Scientist: The target is an anti-restriction endonuclease, or possibly one domain of it: MIIDSQSVVQYTFKIDILEKLYKFLPNLYHSIVNELVEELHLENNDFLIGTYKDLSKAGYFYVIPAPGKNIDDVLKTIMIYVHDYEIEDYFE

The starting binder is a nanobody, numbered sequentially along its chain: QVQLVESGGRLVQTGGSLRLSCAASGDTDSINVMGWFRQAPGKEREFVAAIDWTGRVKYYADSVAGRFTISRDNAKNTVALQMNSLKPEDTAIYYCAASDFLFREEDFAYWGQGTQVTVSS

The predicted pose of the binder on its target:
Amino acid sequence: MIIDSQSVVQYTFKIDILEKLYKFLPNLYHSIVNELVEELHLENNDFLIGTYKDLSKAGYFYVIPAPGKNIDDVLKTIMIYVHDYEIEDYFE
Amino acid sequence: QVQLVESGGRLVQTGGSLRLSCAASGDTDSINVMGWFRQAPGKEREFVAAIDWTGRVKYYADSVAGRFTISRDNAKNTVALQMNSLKPEDTAIYYCAASDFLFREEDFAYWGQGTQVTVSS
């Protein structure tokens, strides 16, 4: 039997508005997204979320839910924060 | 090609502290996660801790949470593991590892040679 470290459950997903942010404002992408990630972690204990250093993966995020947390509920929370961050205002 | 070099492993008494360091060199732009694994004699290698490229996302094995702290210096591409309240069960070879993807052991493509940590009674 192989016992991995806590059976890490990790997901990768793309958020289209953030991919668009990179395409329109590549110099601001990491700073904006990293601030969003920081806010998510300050306000939520139910998951870890992060970005990829490789910009070919711009707009992609990884999520590690806390044990017992439903990924769909976690994604709903993330999308609320993304929406409330008003990323569309950067395109004006 | 990424090279990882660990340092800091030594003999230490139960209850003591130790700091491991890992320096990454080579093609480091693709490294997303750096971390530490350990392998005790006769046991499978196990995850200890990892930190993403921003330094903000940290993940720990339950067996070390609260005792070990992972950190990174982005300017030097180095990662450190501060190990406190050491127990004999922490005795192992500690490997630095790097992943261009995420946190599962199979995601880590680059590995150091390992540094021995021995915790005596």
């Amino acid at each position: 039997m192989i016992i991995d470290s806590q059976s890490v459950v990790q997901y990768t997903f793309k958020i289209d508005i953030l991919e668009k942010l990179y395409k329109f404002l590549p110099n601001l992408y990491h700073s904006i997204v990293n601030e969003l990630v920081e806010e998510l972690h300050l306000e939520n204990n139910d998951f870890l979320i992060g970005t990829y250093k490789d910009l070919s993966k711009a707009g992609y995020f990884y999520v590690i839910p806390a044990p017992g947390k439903n990924i769909d509920d976690v994604l709903k929370t993330i999308m609320i924060y993304v929406h409330d961050y008003e990323i569309e205002d950067y395109f004006e | 090609q990424v090279q990882l070099v660990e340092s800091g492993g030594r003999l230490v008494q139960t209850g003591g502290s130790l700091r491991l360091s890992c320096a990454a060199s080579g093609d480091t732009d693709s490294i997303n996660v750096m971390g530490w694994f350990r392998q005790a004699p006769g046991k499978e290698r196990e995850f200890v801790a990892a930190i993403d490229w921003t330094g903000r996302v940290k993940y720990y094995a339950d067996s070390v949470a609260g005792r070990f702290t992972i950190s990174r210096d982005n300017a030097k591409n180095t990662v450190a593991l501060q190990m406190n309240s050491l127990k004999p069960e922490d005795t192992a070879i500690y490997y630095c590892a790097a992943s261009d993807f995420l946190f599962r052991e199979e995601d880590f493509a680059y590995w150091g040679q390992g540094t021995q940590v021995t915790v005596s009674s």

What is the site like?

Colleague: The binder's CDR2 and CDR3 cover target strand residues, including Q10, L48, Y62 and I64, and the loop around Y52, which CDR1 also reaches. Binder R56 forms a salt bridge with target E38 on a helix. All the structures and binding effects here are computed estimates that await experimental testing.

Scientist: What does V57W do in CDR2?

Colleague: It is predicted to weaken binding. Valine packs against target L48 and Y62, whereas the mutant has no reliable placement. Tryptophan may be too bulky for that space.

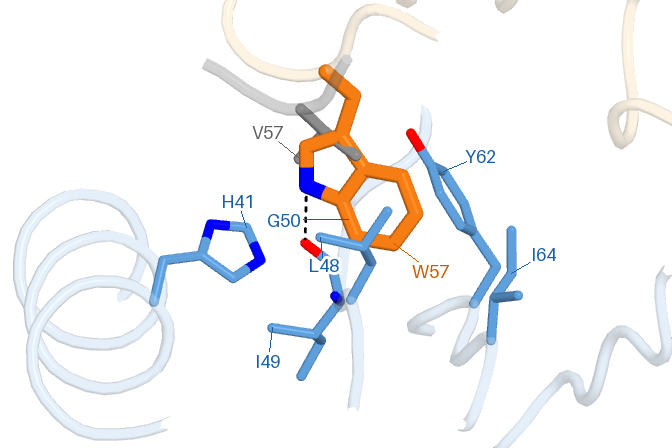
V57W near target L48 and Y62, with the old side chain gray, the new one orange and target residues blue. Only one of the repeated predictions is pictured each time, with dashes for its possible hydrogen bonds; some don't hold up in repeat predictions, and the text doesn't count them.

Scientist: And L102G, in CDR3?

Colleague: That is predicted to destabilize the complex. Leucine lies against target Q10, Y52 and Y62, and with glycine the binding arrangement is uncertain. Removing the side chain probably leaves a gap and loosens the loop.

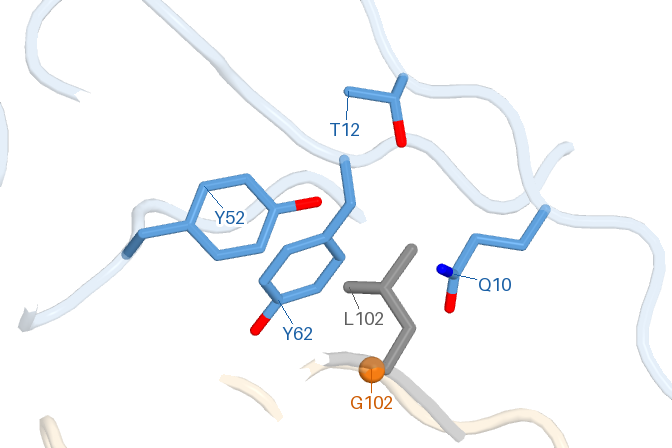
L102G beside target Q10, Y52 and Y62.

Scientist: How does R104D fare in the same loop?

Colleague: The replacement is predicted to be harmful. Arginine packs on target Q10 and hydrogen-bonds to it through the backbone. The aspartate mutant finds no clear position, perhaps because it lacks arginine's reach and positive charge.

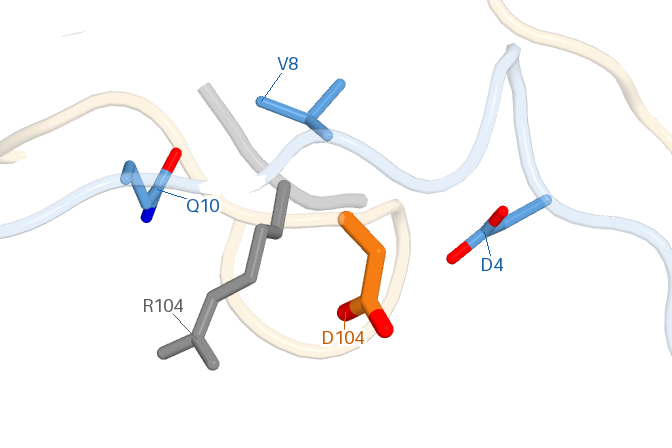
R104D overlaid on the parent's pose, with target D4, V8 and Q10.

Scientist: What about R104H?

Colleague: Binding is predicted to weaken greatly, and the mutant cannot be placed dependably. A short, mostly neutral ring may be a poor substitute for the flexible arginine lying along target Q10.

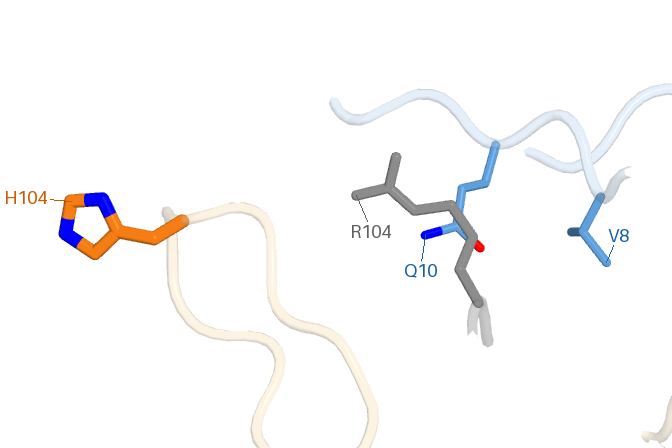
R104H overlaid on the parent's pose, near target V8 and Q10.

Scientist: What happens with D107I, also in CDR3?

Colleague: It is predicted to destabilize the complex severely. Aspartate hydrogen-bonds to target Q10, which isoleucine's side chain cannot do. That loss is a plausible cause, though the mutant's arrangement is unresolved.

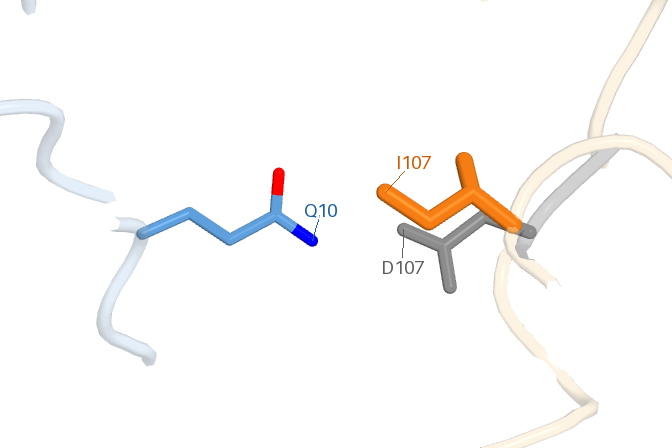
D107I superimposed on the parent's pose beside target Q10.

Scientist: And W53F in CDR2?

Colleague: This one is predicted to weaken binding. Tryptophan packs against target H30, Y52 and K53 and hydrogen-bonds with T51, including its backbone. The mutant has no trustworthy pose, but phenylalanine's smaller ring and lack of a hydrogen-bond donor could both matter.

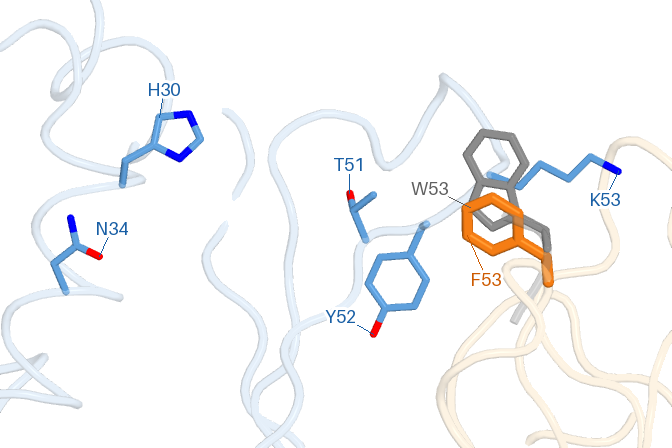
W53F with target H30, T51, Y52 and K53.

Scientist: What does F101Y do in CDR3?

Colleague: It is predicted to strengthen binding. The ring still packs on target Y52, and the residue gains a hydrogen bond to target T12, presumably through its new hydroxyl. That seems to outweigh losing binder R104's backbone hydrogen bond to target Q10. This mutant becomes the parent sequence.

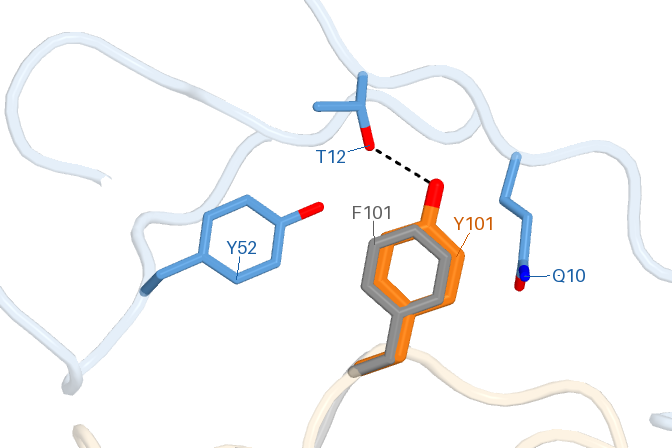
F101Y near target Q10, T12 and Y52.

Scientist: How about nearby F103V?

Colleague: The replacement is predicted to be very harmful. Phenylalanine packs on target Y62 and I64 while its backbone hydrogen-bonds to target Q10. With valine no convincing pose emerges, and the smaller side chain probably cannot span that hydrophobic patch.

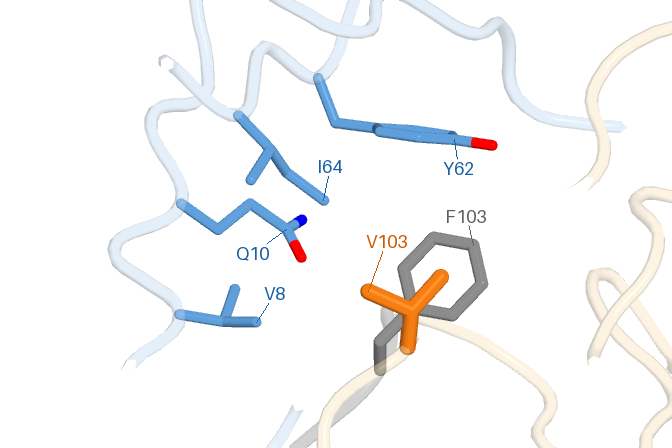
F103V among target V8, Q10, Y62 and I64.

Scientist: And Y59V, in CDR2?

Colleague: It is predicted to stabilize the complex greatly. In the parent sequence, tyrosine only grazes target L48. Valine instead packs on target I3, and new backbone-to-backbone hydrogen bonds join binder K58 to target M1 and binder Y60 to target M1 and I3. The smaller side chain seems to make room for the target's N-terminus to lie along the binder like an extra strand. The parent sequence now carries F101Y and Y59V.

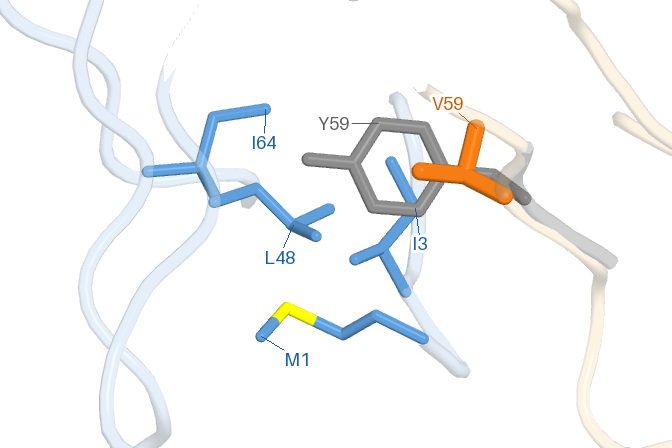
Y59V with target M1, I3, L48 and I64.

Scientist: What comes of L102I?

Colleague: Binding is predicted to weaken sharply. Leucine's packing on target Q10, Y52 and Y62 gives way to an uncertain arrangement. Isoleucine is the same size but branches closer to the backbone, so shape appears to matter as well as the bulk that glycine lacks.

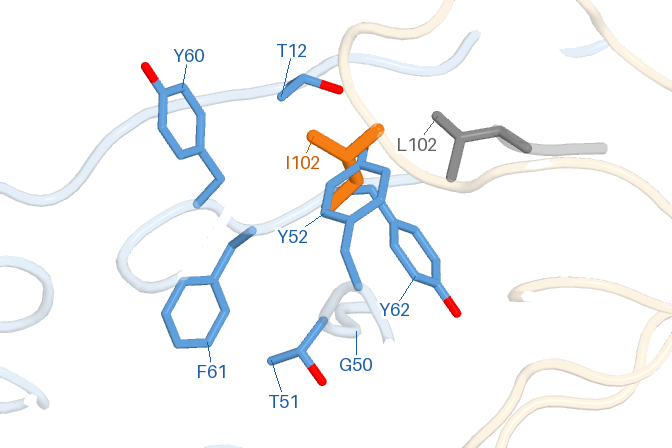
L102I overlaid on the parent's pose, near target T12, Y52 and Y62.

Scientist: And W53Y?

Colleague: That is predicted to be harmful. Tyrosine keeps the packing on target Y52 and K53 and a hydrogen bond to T51, but loses the one to T51's backbone. Binder E105 also loses its backbone pairing with target S5. Taken with phenylalanine, this suggests that tryptophan's larger ring and the placement of its NH suit this loop.

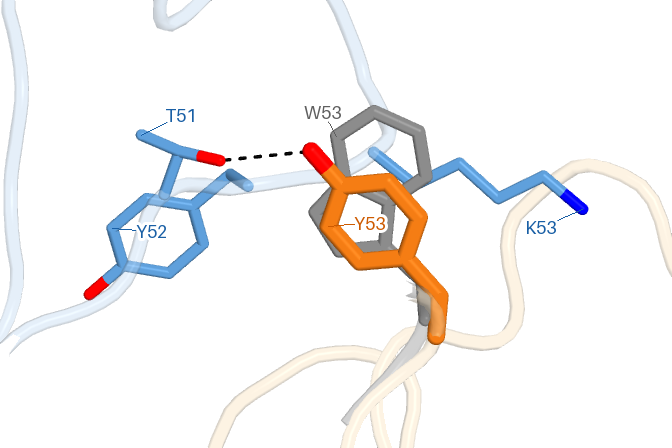
W53Y beside target T51, Y52 and K53.

Scientist: What does R104E do?

Colleague: It is predicted to destabilize the complex substantially. In this parent sequence, arginine packs on target V8 and Q10. Glutamate keeps the Q10 packing and adds a backbone hydrogen bond there, but loses V8. Elsewhere, binder A61 packs on target S5 and binder D62 pairs with the backbone of target I3, while binder F47 and E105 lose their contacts with S5. These mixed changes do not clearly explain so large an effect.

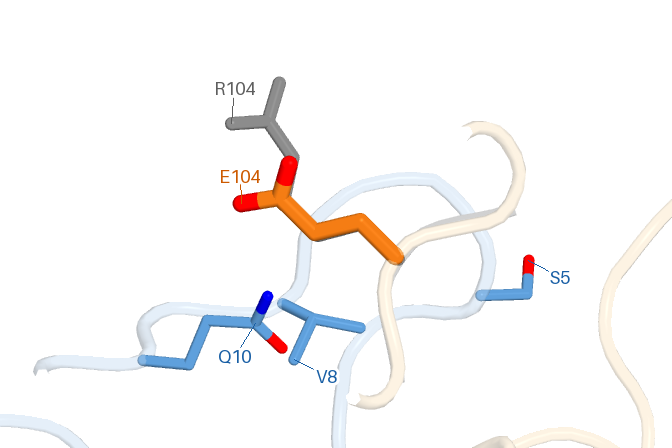
R104E near target S5, V8 and Q10.

Scientist: And R104S?

Colleague: It is predicted to be very harmful. Serine makes no lasting contact where arginine covers target V8 and Q10. Binder K58 also loses its backbone bond to target M1, Y101 its bond to target T12, and L102 its packing on target Y52. Arginine may therefore help seat the wider interface.

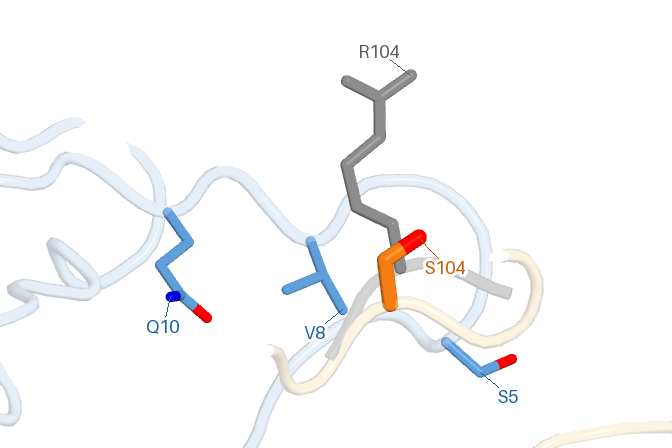
R104S with target S5, V8 and Q10.

Scientist: What about I31W in CDR1?

Colleague: The replacement is predicted to weaken binding. Isoleucine and tryptophan both merely brush target K53, so the larger ring adds no real packing. The contacts do not account for the decline.

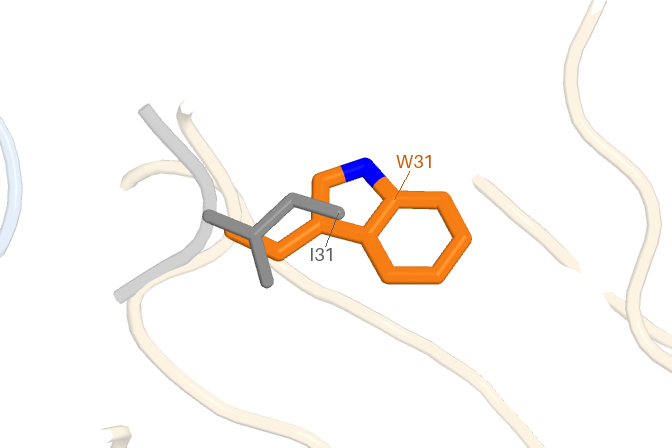
I31W, with no target residue close enough to be drawn.

Scientist: How does R104L turn out?

Colleague: Binding is predicted to weaken greatly. Leucine keeps the packing on target V8 but loses Q10, and the binder shifts. Binder Y101 picks up target K57, yet the contacts with target M1, T12 and Y52 that serine loses disappear here too. Hydrophobicity alone seems unable to replace arginine's length and charge.

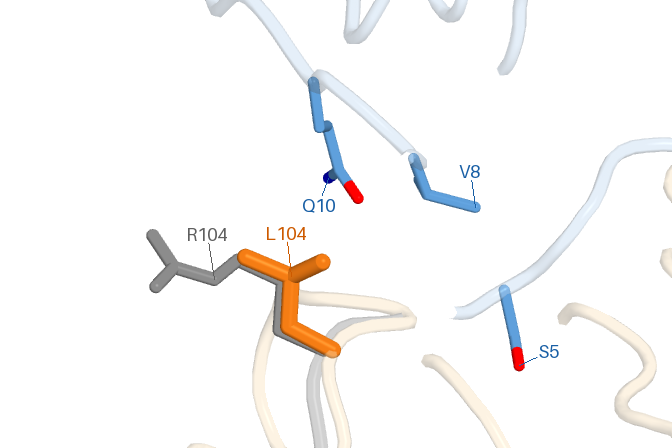
R104L beside target S5, V8 and Q10.

Scientist: And N32R, in CDR1?

Colleague: That is predicted to destabilize the complex severely. Asparagine packs on target Y52 and hydrogen-bonds to the backbone of target K53. The mutant's position is unclear, but arginine may be too long here, and its charge may be unwelcome near target K53 and K57.

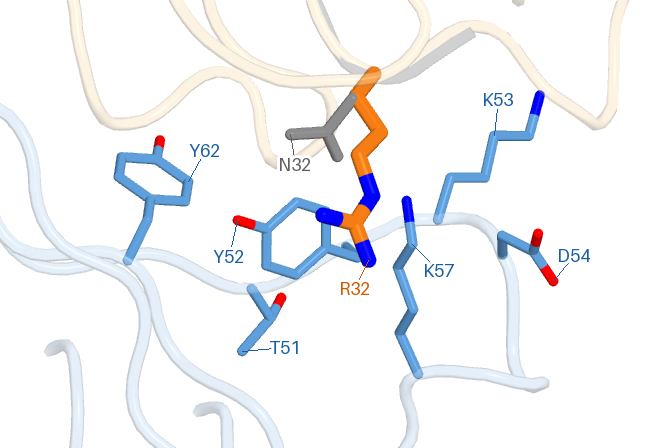
N32R superimposed on the parent's pose, near target Y52, K53, D54 and K57.

Scientist: What does E105H do in CDR3?

Colleague: It is predicted to be very harmful. Glutamate pairs backbone to backbone with target S5 and hydrogen-bonds to target Q6. The mutant cannot be positioned reliably, and histidine may fail to reproduce the Q6 bond.

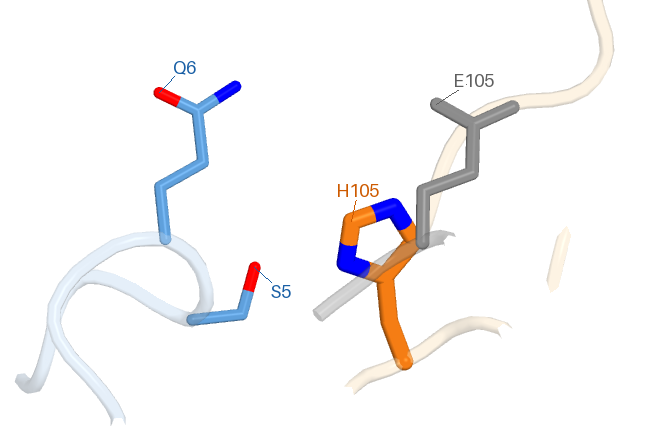
E105H next to target S5 and Q6.

Scientist: And V57L?

Colleague: Binding is predicted to weaken sharply, and the mutant has no dependable pose. As with tryptophan, a larger side chain seems a poor match for the space valine fills against target L48 and Y62.

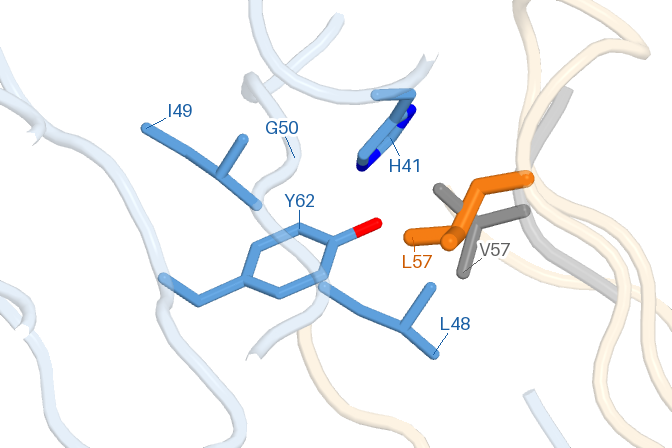
V57L near target H41, L48 and Y62.

Scientist: Which design comes out best overall?

Colleague: The one carrying Y59V and F101Y, which has a confidently modelled interface and is predicted to bind far more strongly than the start: QVQLVESGGRLVQTGGSLRLSCAASGDTDSINVMGWFRQAPGKEREFVAAIDWTGRVKVYADSVAGRFTISRDNAKNTVALQMNSLKPEDTAIYYCAASDYLFREEDFAYWGQGTQVTVSS

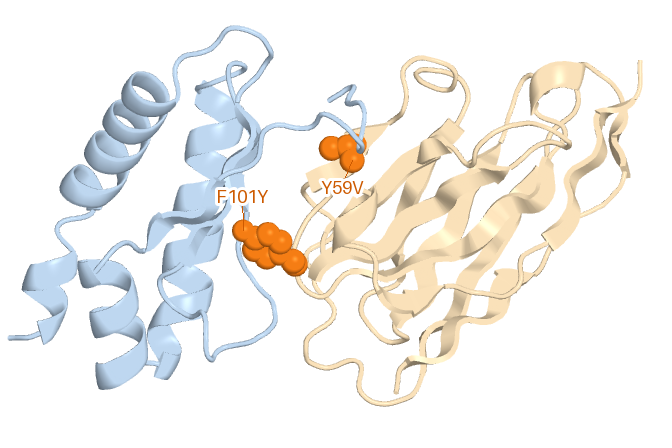
The whole final complex, with the target pale blue, the binder pale orange and side chains that differ from the start as orange spheres.

Scientist: So what does this target want from a binder?

Colleague: The predictions favor a close fit around target Y52 and Y62, with compact valine at binder position 57, leucine at 102 and an aromatic ring at 103. They favor tryptophan at 53 and tyrosine at 101, which combine packing with hydrogen bonds to target T51 and T12 respectively. Valine at 59 packs on target I3 and appears to let the neighboring backbone pair with the target's N-terminus.

Among the binder's polar residues, they favor keeping N32 against the target's K53 backbone, E105 at target S5 and Q6, D107 at target Q10, and R104 across target V8 and Q10. Binder D52 and R56 also bond to target Y62 and E38 respectively, though no mutant tests them. The changes to avoid are added bulk at 31, 32 or 57, smaller side chains at 53 or 103, a different shape at 102, and giving up the charged side chains at 104, 105 or 107.